# Fitting a helical minibinder to the LeuA allosteric domain

A binder at this site has to cover greasy side chains while accommodating charges of both signs. The target, a bacterial protein containing the allosteric (dimerisation) domain of 2-isopropylmalate synthase LeuA, presents helices with aromatic, aliphatic and acidic residues beside strands that mix small and hydrophobic residues with basic ones.

Target sequence: MKERENEGYAYEAADASFEILARKVMGDWREPFRTISFRTVVRRDEDGRLFSEAIVEVEVDGEQEHTVAKGNGPVHALDNALRKALYRFFPELKDVRLEDYKVRVLSGSAGTAAKVRVLIESSDGREVWRTVGASENIIEASWEALVDSLSYKLIGRGR

Starting 88-residue binder: HHESLSEEEREELERLKKKVLRIASRLYSLLRRARRRGSGYQREIRRQLRIVRKLKRKVRGSKGRKLVERAEDVLEVRLEAAEEAENQ

Predicted complex (target, then binder):
């Protein structure tokens, strides 16, 4: 009943980030791409429209990609730019959807910056997986979770 | 800086990797059982979190610290989800 459903949710939380961590410590992990840089900008144009842009640089097997994309918000723009940079190398990423995005602010000690934790749920129509990023900066935390999300797709399928 | 690790930092990182690997293996094993029973998973995560937090207090190298912090973040998320499921 609800008990089984809730227990399934509990066992699946951050499952992809957990798997990536396990592979890294086993020495059984080769990153499918490397982050060089990322940037996002929120703009208001002359018509009063608000939109976000992101610029992303990554490296895949020694080749650099430098892309720009728009989005409804900064994380959406980062996701779009990252995917745009990777599609040439990994067309299977076109099947990956960002299903859920959650943010939790964790209290720091008195006088210290708060930590932000980002949870992303992703799907490719066959599997659903969850990743986590954490940082004082919500954009950095989001980027960490996005990278784990796409990396899991590429590694978890025998890459 | 990937070439700046001292021999001591390198040895520390390898010890930490082995400890985190044992944590991961323990939790994977329990997941197979817990899908049938569901009751011990939360307790085991708390135990592993205590271990990770002890490692975090003692770690000296920056790469070892990042590894342990990532392990802590993943385990905390899994514990929170387990606690939410029990409260519902």
């Amino acid at each position: 009943m609800k008990e089984r459903e809730n227990e399934g949710y509990a066992y699946e939380a951050a499952d992809a980030s957990f798997e990536i961590l396990a592979r890294k410590v086993m020495g059984d992990w080769r990153e499918p791409f490397r982050t060089i840089s990322f940037r996002t900008v929120v703009r208001r144009d002359e018509d009063g429209r608000l939109f976000s842009e992101a610029i992303v640089e990554v490296e895949v097997d020694g080749e650099q990609e430098h892309t720009v994309a728009k989005g409804n918000g900064p994380v959406h723009a980062l996701d779009n730019a990252l995917r745009k940079a990777l599609y040439r190398f990994f067309p299977e990423l076109k099947d990956v959807r960002l299903e859920d995005y959650k943010v939790r602010v964790l209290s720091g000690s008195a006088g210290t910056a708060a930590k932000v934790r980002v949870l992303i749920e992703s799907s490719d129509g066959r599997e659903v997986w969850r990743t986590v990023g954490a940082s004082e900066n919500i954009i950095e935390a989001s980027w960490e979770a996005l990278v784990d999300s796409l990396s899991y797709k590429l590694i978890g399928r025998g890459r | 800086h990937h070439e700046s690790l001292s021999e001591e930092e390198r040895e520390e990182l390898e010890r930490l990797k082995k400890k985190v690997l044992r944590i991961a293996s323990r939790l994977y094993s329990l997941l197979r059982r817990a899908r049938r029973r569901g009751s011990g998973y939360q307790r085991e995560i708390r135990r592993q979190l205590r271990i990770v937090r002890k490692l975090k207090r003692k770690v000296r190298g920056s790469k070892g610290r990042k590894l342990v912090e990532r392990a802590e973040d993943v385990l905390e998320v899994r514990l929170e989800a387990a606690e939410e499921a029990e409260n519902q």

The binder's first helix lies against target Tyr11, Phe18, Leu21 and Val25, while its third also reaches Arg104, Lys115 and Arg117 on the strands. All structures and binding changes here are computed predictions, not experimental observations.

Each mutant is built on and compared with the reference, the best design so far. Swaps are always in the binder, and they come in pairs, so neither can take sole credit or blame.

## 1. A24N + D73Y

In the starting design, binder Ala24 rests on target Phe18, and Asp73 forms a salt bridge with target Lys115 beside Ala134. Predicted affinity is much lower for the mutant.

Asn24 only grazes target Leu21 and Val25. Tyr73 lies on target Val132 and Ala134 and hydrogen-bonds to Glu144, but loses Lys115. A polar amide may suit the hydrophobic patch poorly, and the ring may be too bulky.

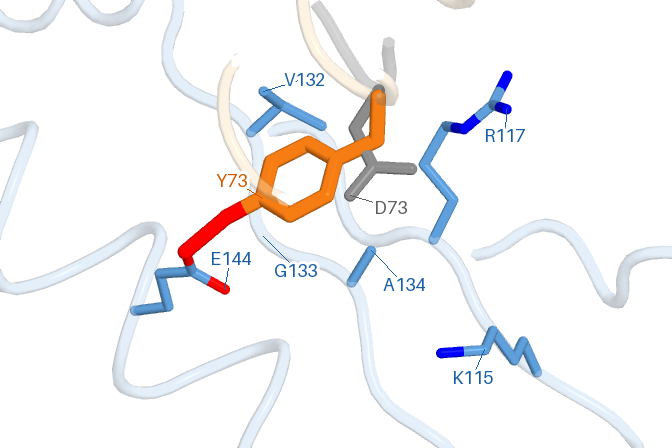
D73Y near target Lys115, Val132, Ala134 and Glu144, with the old side chain gray, the new one orange and target residues blue. These views use one predicted model apiece and draw its polar contacts as dashes; some don't hold up in repeat predictions, and the text doesn't count them.

## 2. E76K + A85I

Binder Glu76 pairs with target Arg117, while Ala85 has no steady partner. Computed binding goes down.

Ile85 gains contact with target Ala10, but Lys76 hardly reaches Arg117. Replacing an attraction with like charges probably costs more than the added packing returns.

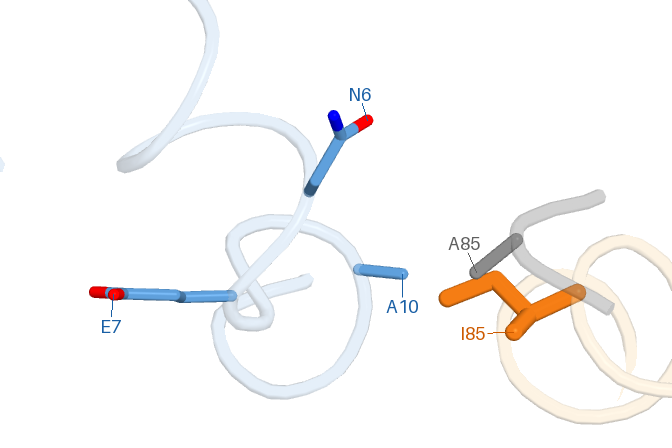
A85I beside target Asn6, Glu7 and Ala10.

## 3. L21I + V77I

Binder Leu21 touches target Val25 and Met26, and Val77 nestles among target Ala14, Arg117, Leu119 and Val132. These conservative-looking swaps are predicted to be severely damaging.

The mutant has no reliable modelled pose, so its contacts cannot explain the loss. Isoleucine branches closer to the backbone than leucine and is larger than valine; either difference could upset a close fit.

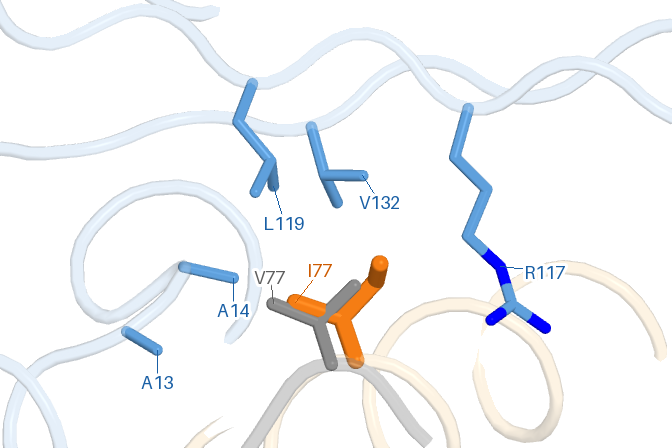
V77I with target Ala14, Arg117, Leu119 and Val132.

## 4. R15E + V77I

The swap at Val77, in its pocket between the target's helix and strands, now accompanies a charge reversal at binder Arg15, which has no lasting target contact. Predicted affinity is lower.

Glu15 also stays clear of the target. Ile77 keeps target Arg117 and Val132 but loses Ala14 and Leu119. Both Ile77 mutants fall behind, suggesting that the pocket has little room for another carbon.

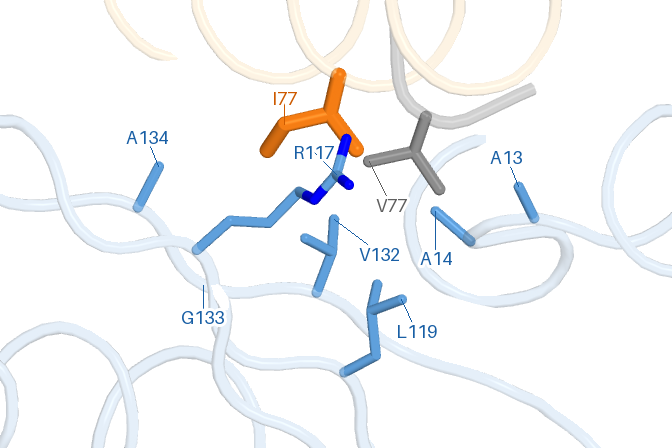
V77I amid target Ala14, Arg117, Leu119, Val132 and Ala134.

## 5. L27Q + D73W

Binder Leu27 lies against target Phe18, and Asp73 pairs with target Lys115. Computed binding drops sharply.

Gln27 still meets Phe18, though with a more polar surface. Trp73 settles on target Gly133 and Ala134 without the salt bridge. As with tyrosine, a large ring here may fit poorly beside the basic strand residues.

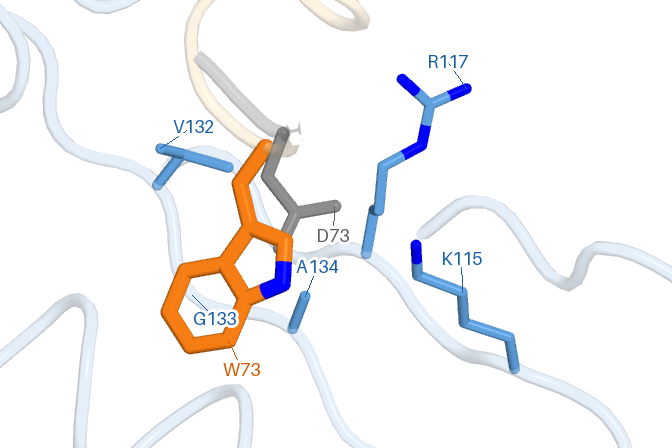
D73W near target Lys115, Arg117, Gly133 and Ala134.

## 6. L27F + R70Q

Binder Leu27, the neighbor of target Phe18, becomes aromatic, and Arg70, which only brushes target Leu21, loses its charge. The pair is predicted to be damaging.

Phe27 still contacts Phe18, Gln70 hydrogen-bonds to target Lys24, and binder Leu67 gains target Leu21. These contacts offer no clear explanation for the decline.

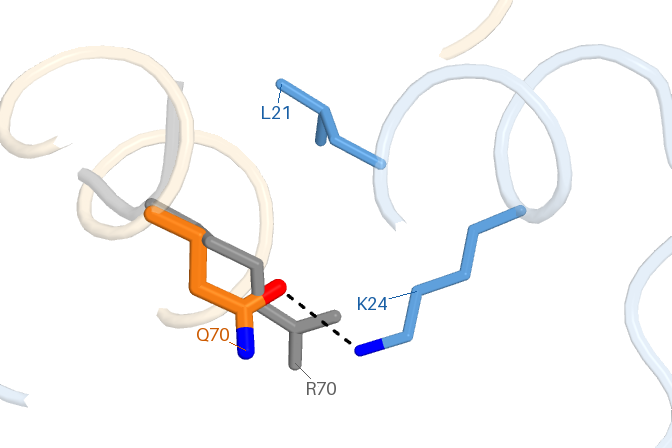
R70Q beside target Leu21 and Lys24.

## 7. R78Y + A81L

Binder Arg78 hydrogen-bonds to the backbone of target Ala13 and leans on Phe18, while Ala81 sits against target Ala10. The mutant's predicted affinity is lower.

The binder shifts. Tyr78 contacts target Asp15 and Val132 and bonds to the backbone of Ala16 and Ser17; Leu81 reaches target Leu119 and Arg130. Binder Leu27 loses target Phe18. The bulkier shapes may gain their contacts by displacing the original fit.

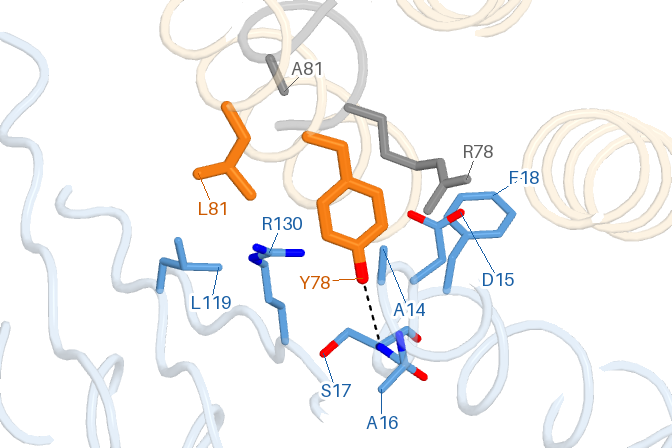
R78Y and A81L with target Asp15, Ala16, Ser17, Leu119 and Arg130.

## 8. A24P + R78P

Proline replaces binder Ala24, on target Phe18, and Arg78, bonded to the target's Ala13 backbone. Computed binding falls.

The pose moves again: Pro24 meets target Ala22, Pro78 merely skims target Glu12, and binder Val77 loses target Leu119. Proline lacks the backbone NH that helical hydrogen bonding needs, so both helices may be distorted.

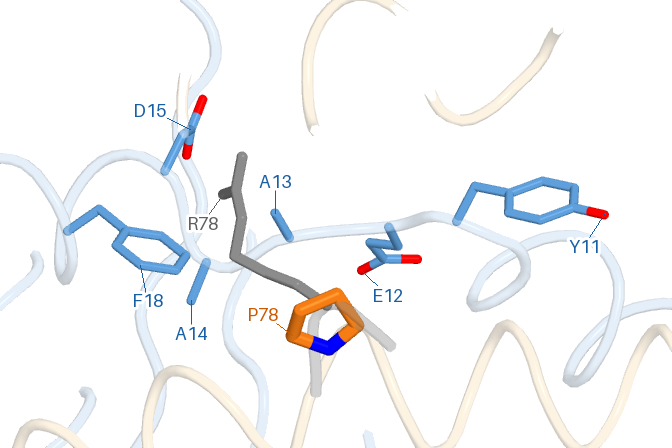
R78P near target Glu12, Ala13 and Phe18.

## 9. S29G + A82V

Binder Ser29 has no steady target contact, and Ala82 lightly touches target Ala10. Predicted affinity is much higher, and this mutant becomes the reference.

Gly29 remains out of contact, while Val82 grazes target Ala10 and Tyr11. A little more hydrophobic surface at the rim may help, but such faint contacts do not account for so large a gain.

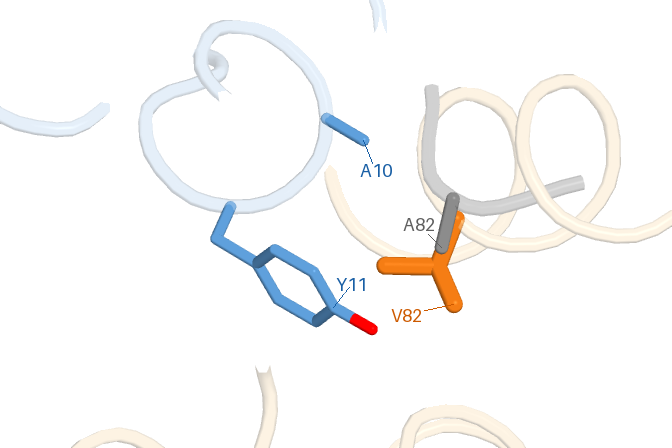
A82V beside target Ala10 and Tyr11.

## 10. V74W + E80D

Binder Val74 fits against target Ser17 and Phe18, and Glu80 forms salt bridges with target Arg104 and Arg117. The swaps are predicted to be highly damaging.

No trustworthy pose emerges. Tryptophan may overfill the space, and aspartate, a carbon shorter than glutamate, may fall short of the arginines.

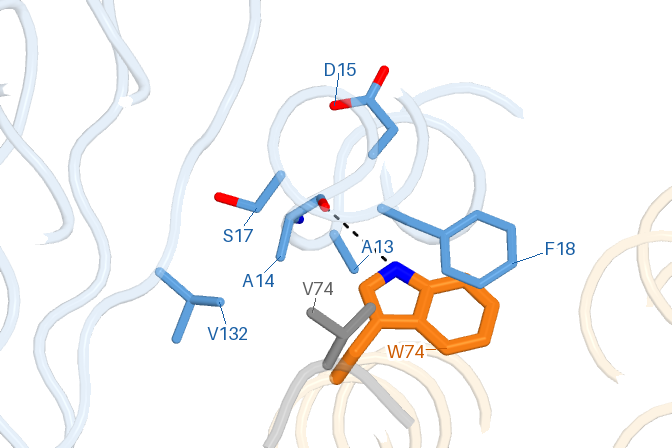
V74W with target Ala14, Ser17, Phe18 and Val132.

## 11. K17L + L67F

Binder Lys17 and Leu67 both rest on target Val25. Computed binding goes down steeply.

Leu17 scarcely reaches Val25, whereas Phe67 spreads across target Leu21, Lys24 and Val25. Some contacts form elsewhere, but binder Val20 loses target Leu21, Arg70 loses Glu144, and Val77 loses Val132. The ring may wedge neighboring residues away from the target.

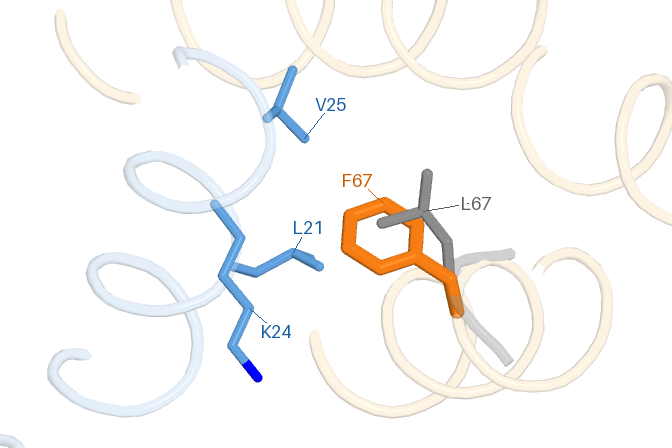
L67F against target Leu21, Lys24 and Val25.

## 12. V74I + R78K

In the reference, binder Val74 touches target Ser17 and Phe18; Arg78 also touches Phe18 and bonds to the backbone of target Tyr11 and Ala13. The pair is predicted to be advantageous and joins S29G + A82V in the new reference.

Ile74 keeps its partners and adds target Leu21. Lys78 retains Phe18 and the Ala13 bond, and binder Asp73 gains a salt bridge with target Arg117. An extra carbon at position 74 plausibly fills spare room, while lysine preserves much of arginine's role.

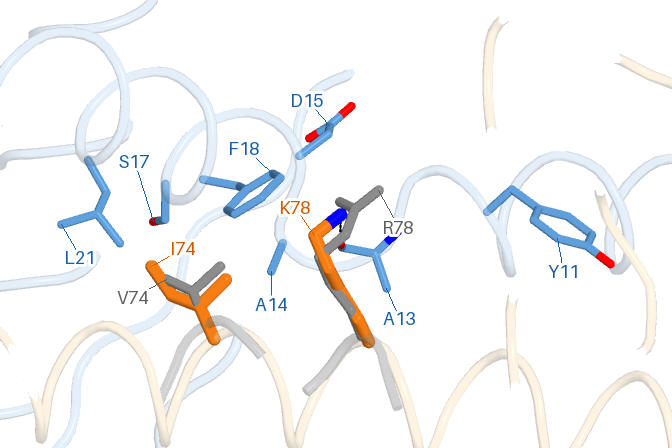
R78K and V74I with target Tyr11, Ala13, Ser17, Phe18 and Leu21.

## 13. K78V + A81I

Binder Lys78 bonds to the target's Ala13 backbone and lies on Phe18, and Ala81 meets target Ala10. Predicted affinity is far lower.

Val78 touches Ala13 but cannot hydrogen-bond through its side chain. Ile81 contacts target Ala13 and Leu119, while binder Ile74 loses target Leu21 and Val77 loses Ala14. Together with the earlier mutants, this suggests a need for a long, flexible donor at 78, a small residue at 81, or both.

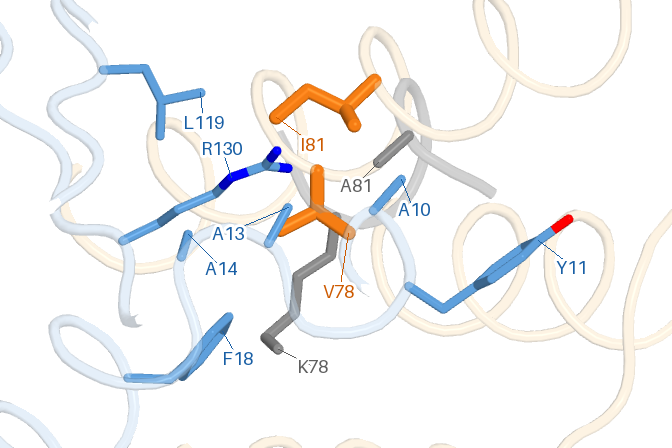
K78V and A81I near target Ala10, Ala13, Phe18 and Leu119.

## 14. R37K + D73Q

Binder Arg37 lies on target Tyr11, and Asp73 pairs with target Lys115 and Arg117 beside Ala134. The swaps are predicted to be tolerated, with binding about unchanged, so the reference stays.

Lys37 only brushes Tyr11. Gln73 keeps Ala134 and hydrogen-bonds to Arg117. Charge at 73 therefore seems dispensable, and any penalty from the aromatic residues there more likely reflects their bulk.

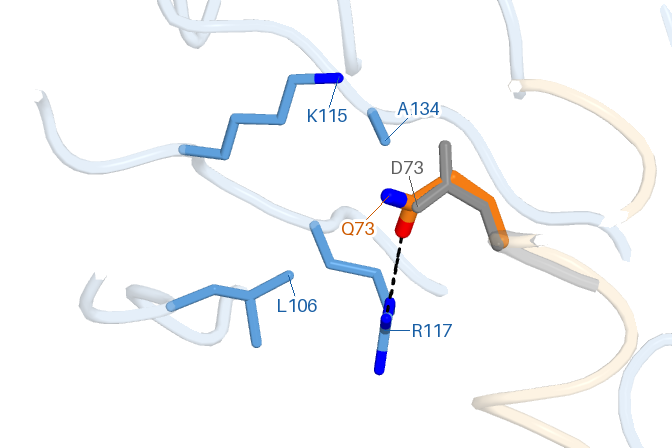
D73Q with target Lys115, Arg117 and Ala134.

## 15. E3P + L30A

Neither binder Glu3, in the opening loop, nor Leu30, in the first helix, contacts the target steadily. Computed binding goes up, making this mutant the reference.

Pro3 and Ala30 make no steady target contacts either, and binder Gly38 loses a backbone hydrogen bond to target Tyr11. The contacts leave the gain unexplained; an effect on the binder's own shape is possible.

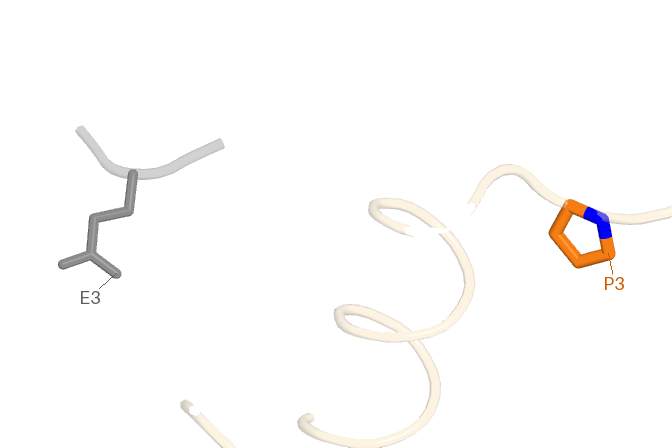
E3P, with the old binder overlaid on the new pose and no target residue close enough to draw.

## What this target wants from a binder

The best design carries E3P + S29G + L30A + V74I + R78K + A82V. Its predicted affinity is much higher than that of the start, and its interface is modelled with confidence.

Final binder: HHPSLSEEEREELERLKKKVLRIASRLYGALRRARRRGSGYQREIRRQLRIVRKLKRKVRGSKGRKLVERAEDILEVKLEAVEEAENQ

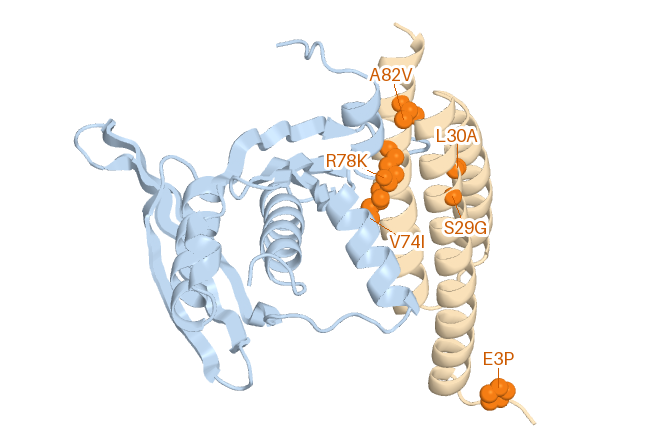
The final complex, with the target pale blue, the binder pale orange and side chains that differ from the start as orange spheres.

The predictions favor closely sized hydrophobic residues. Binder Ala24, Leu27, Tyr28 and Ile74 cover target Phe18, while Val20, Leu21 and Leu67 meet target Val25. Valine suits the pocket at binder position 77, and Ala81 and Val82 sit against target Ala10.

Around this core, they favor glutamates at binder positions 76 and 80 facing target Arg117 and Arg104, aspartate or glutamine at 73, and lysine or arginine at 78 to reach the target's Ala13 backbone. Binder Arg70 pairs with target Glu144 and Asp148 in the final model.

With the caution that no swap is tested alone, the predictions argue against aromatic rings at binder positions 67, 73, 74 and 78, larger residues at 77 and 81, a positive charge at 76, and proline within the contacting helices. Positions at or beyond the rim deserve attention too, although their computed gains are harder to explain.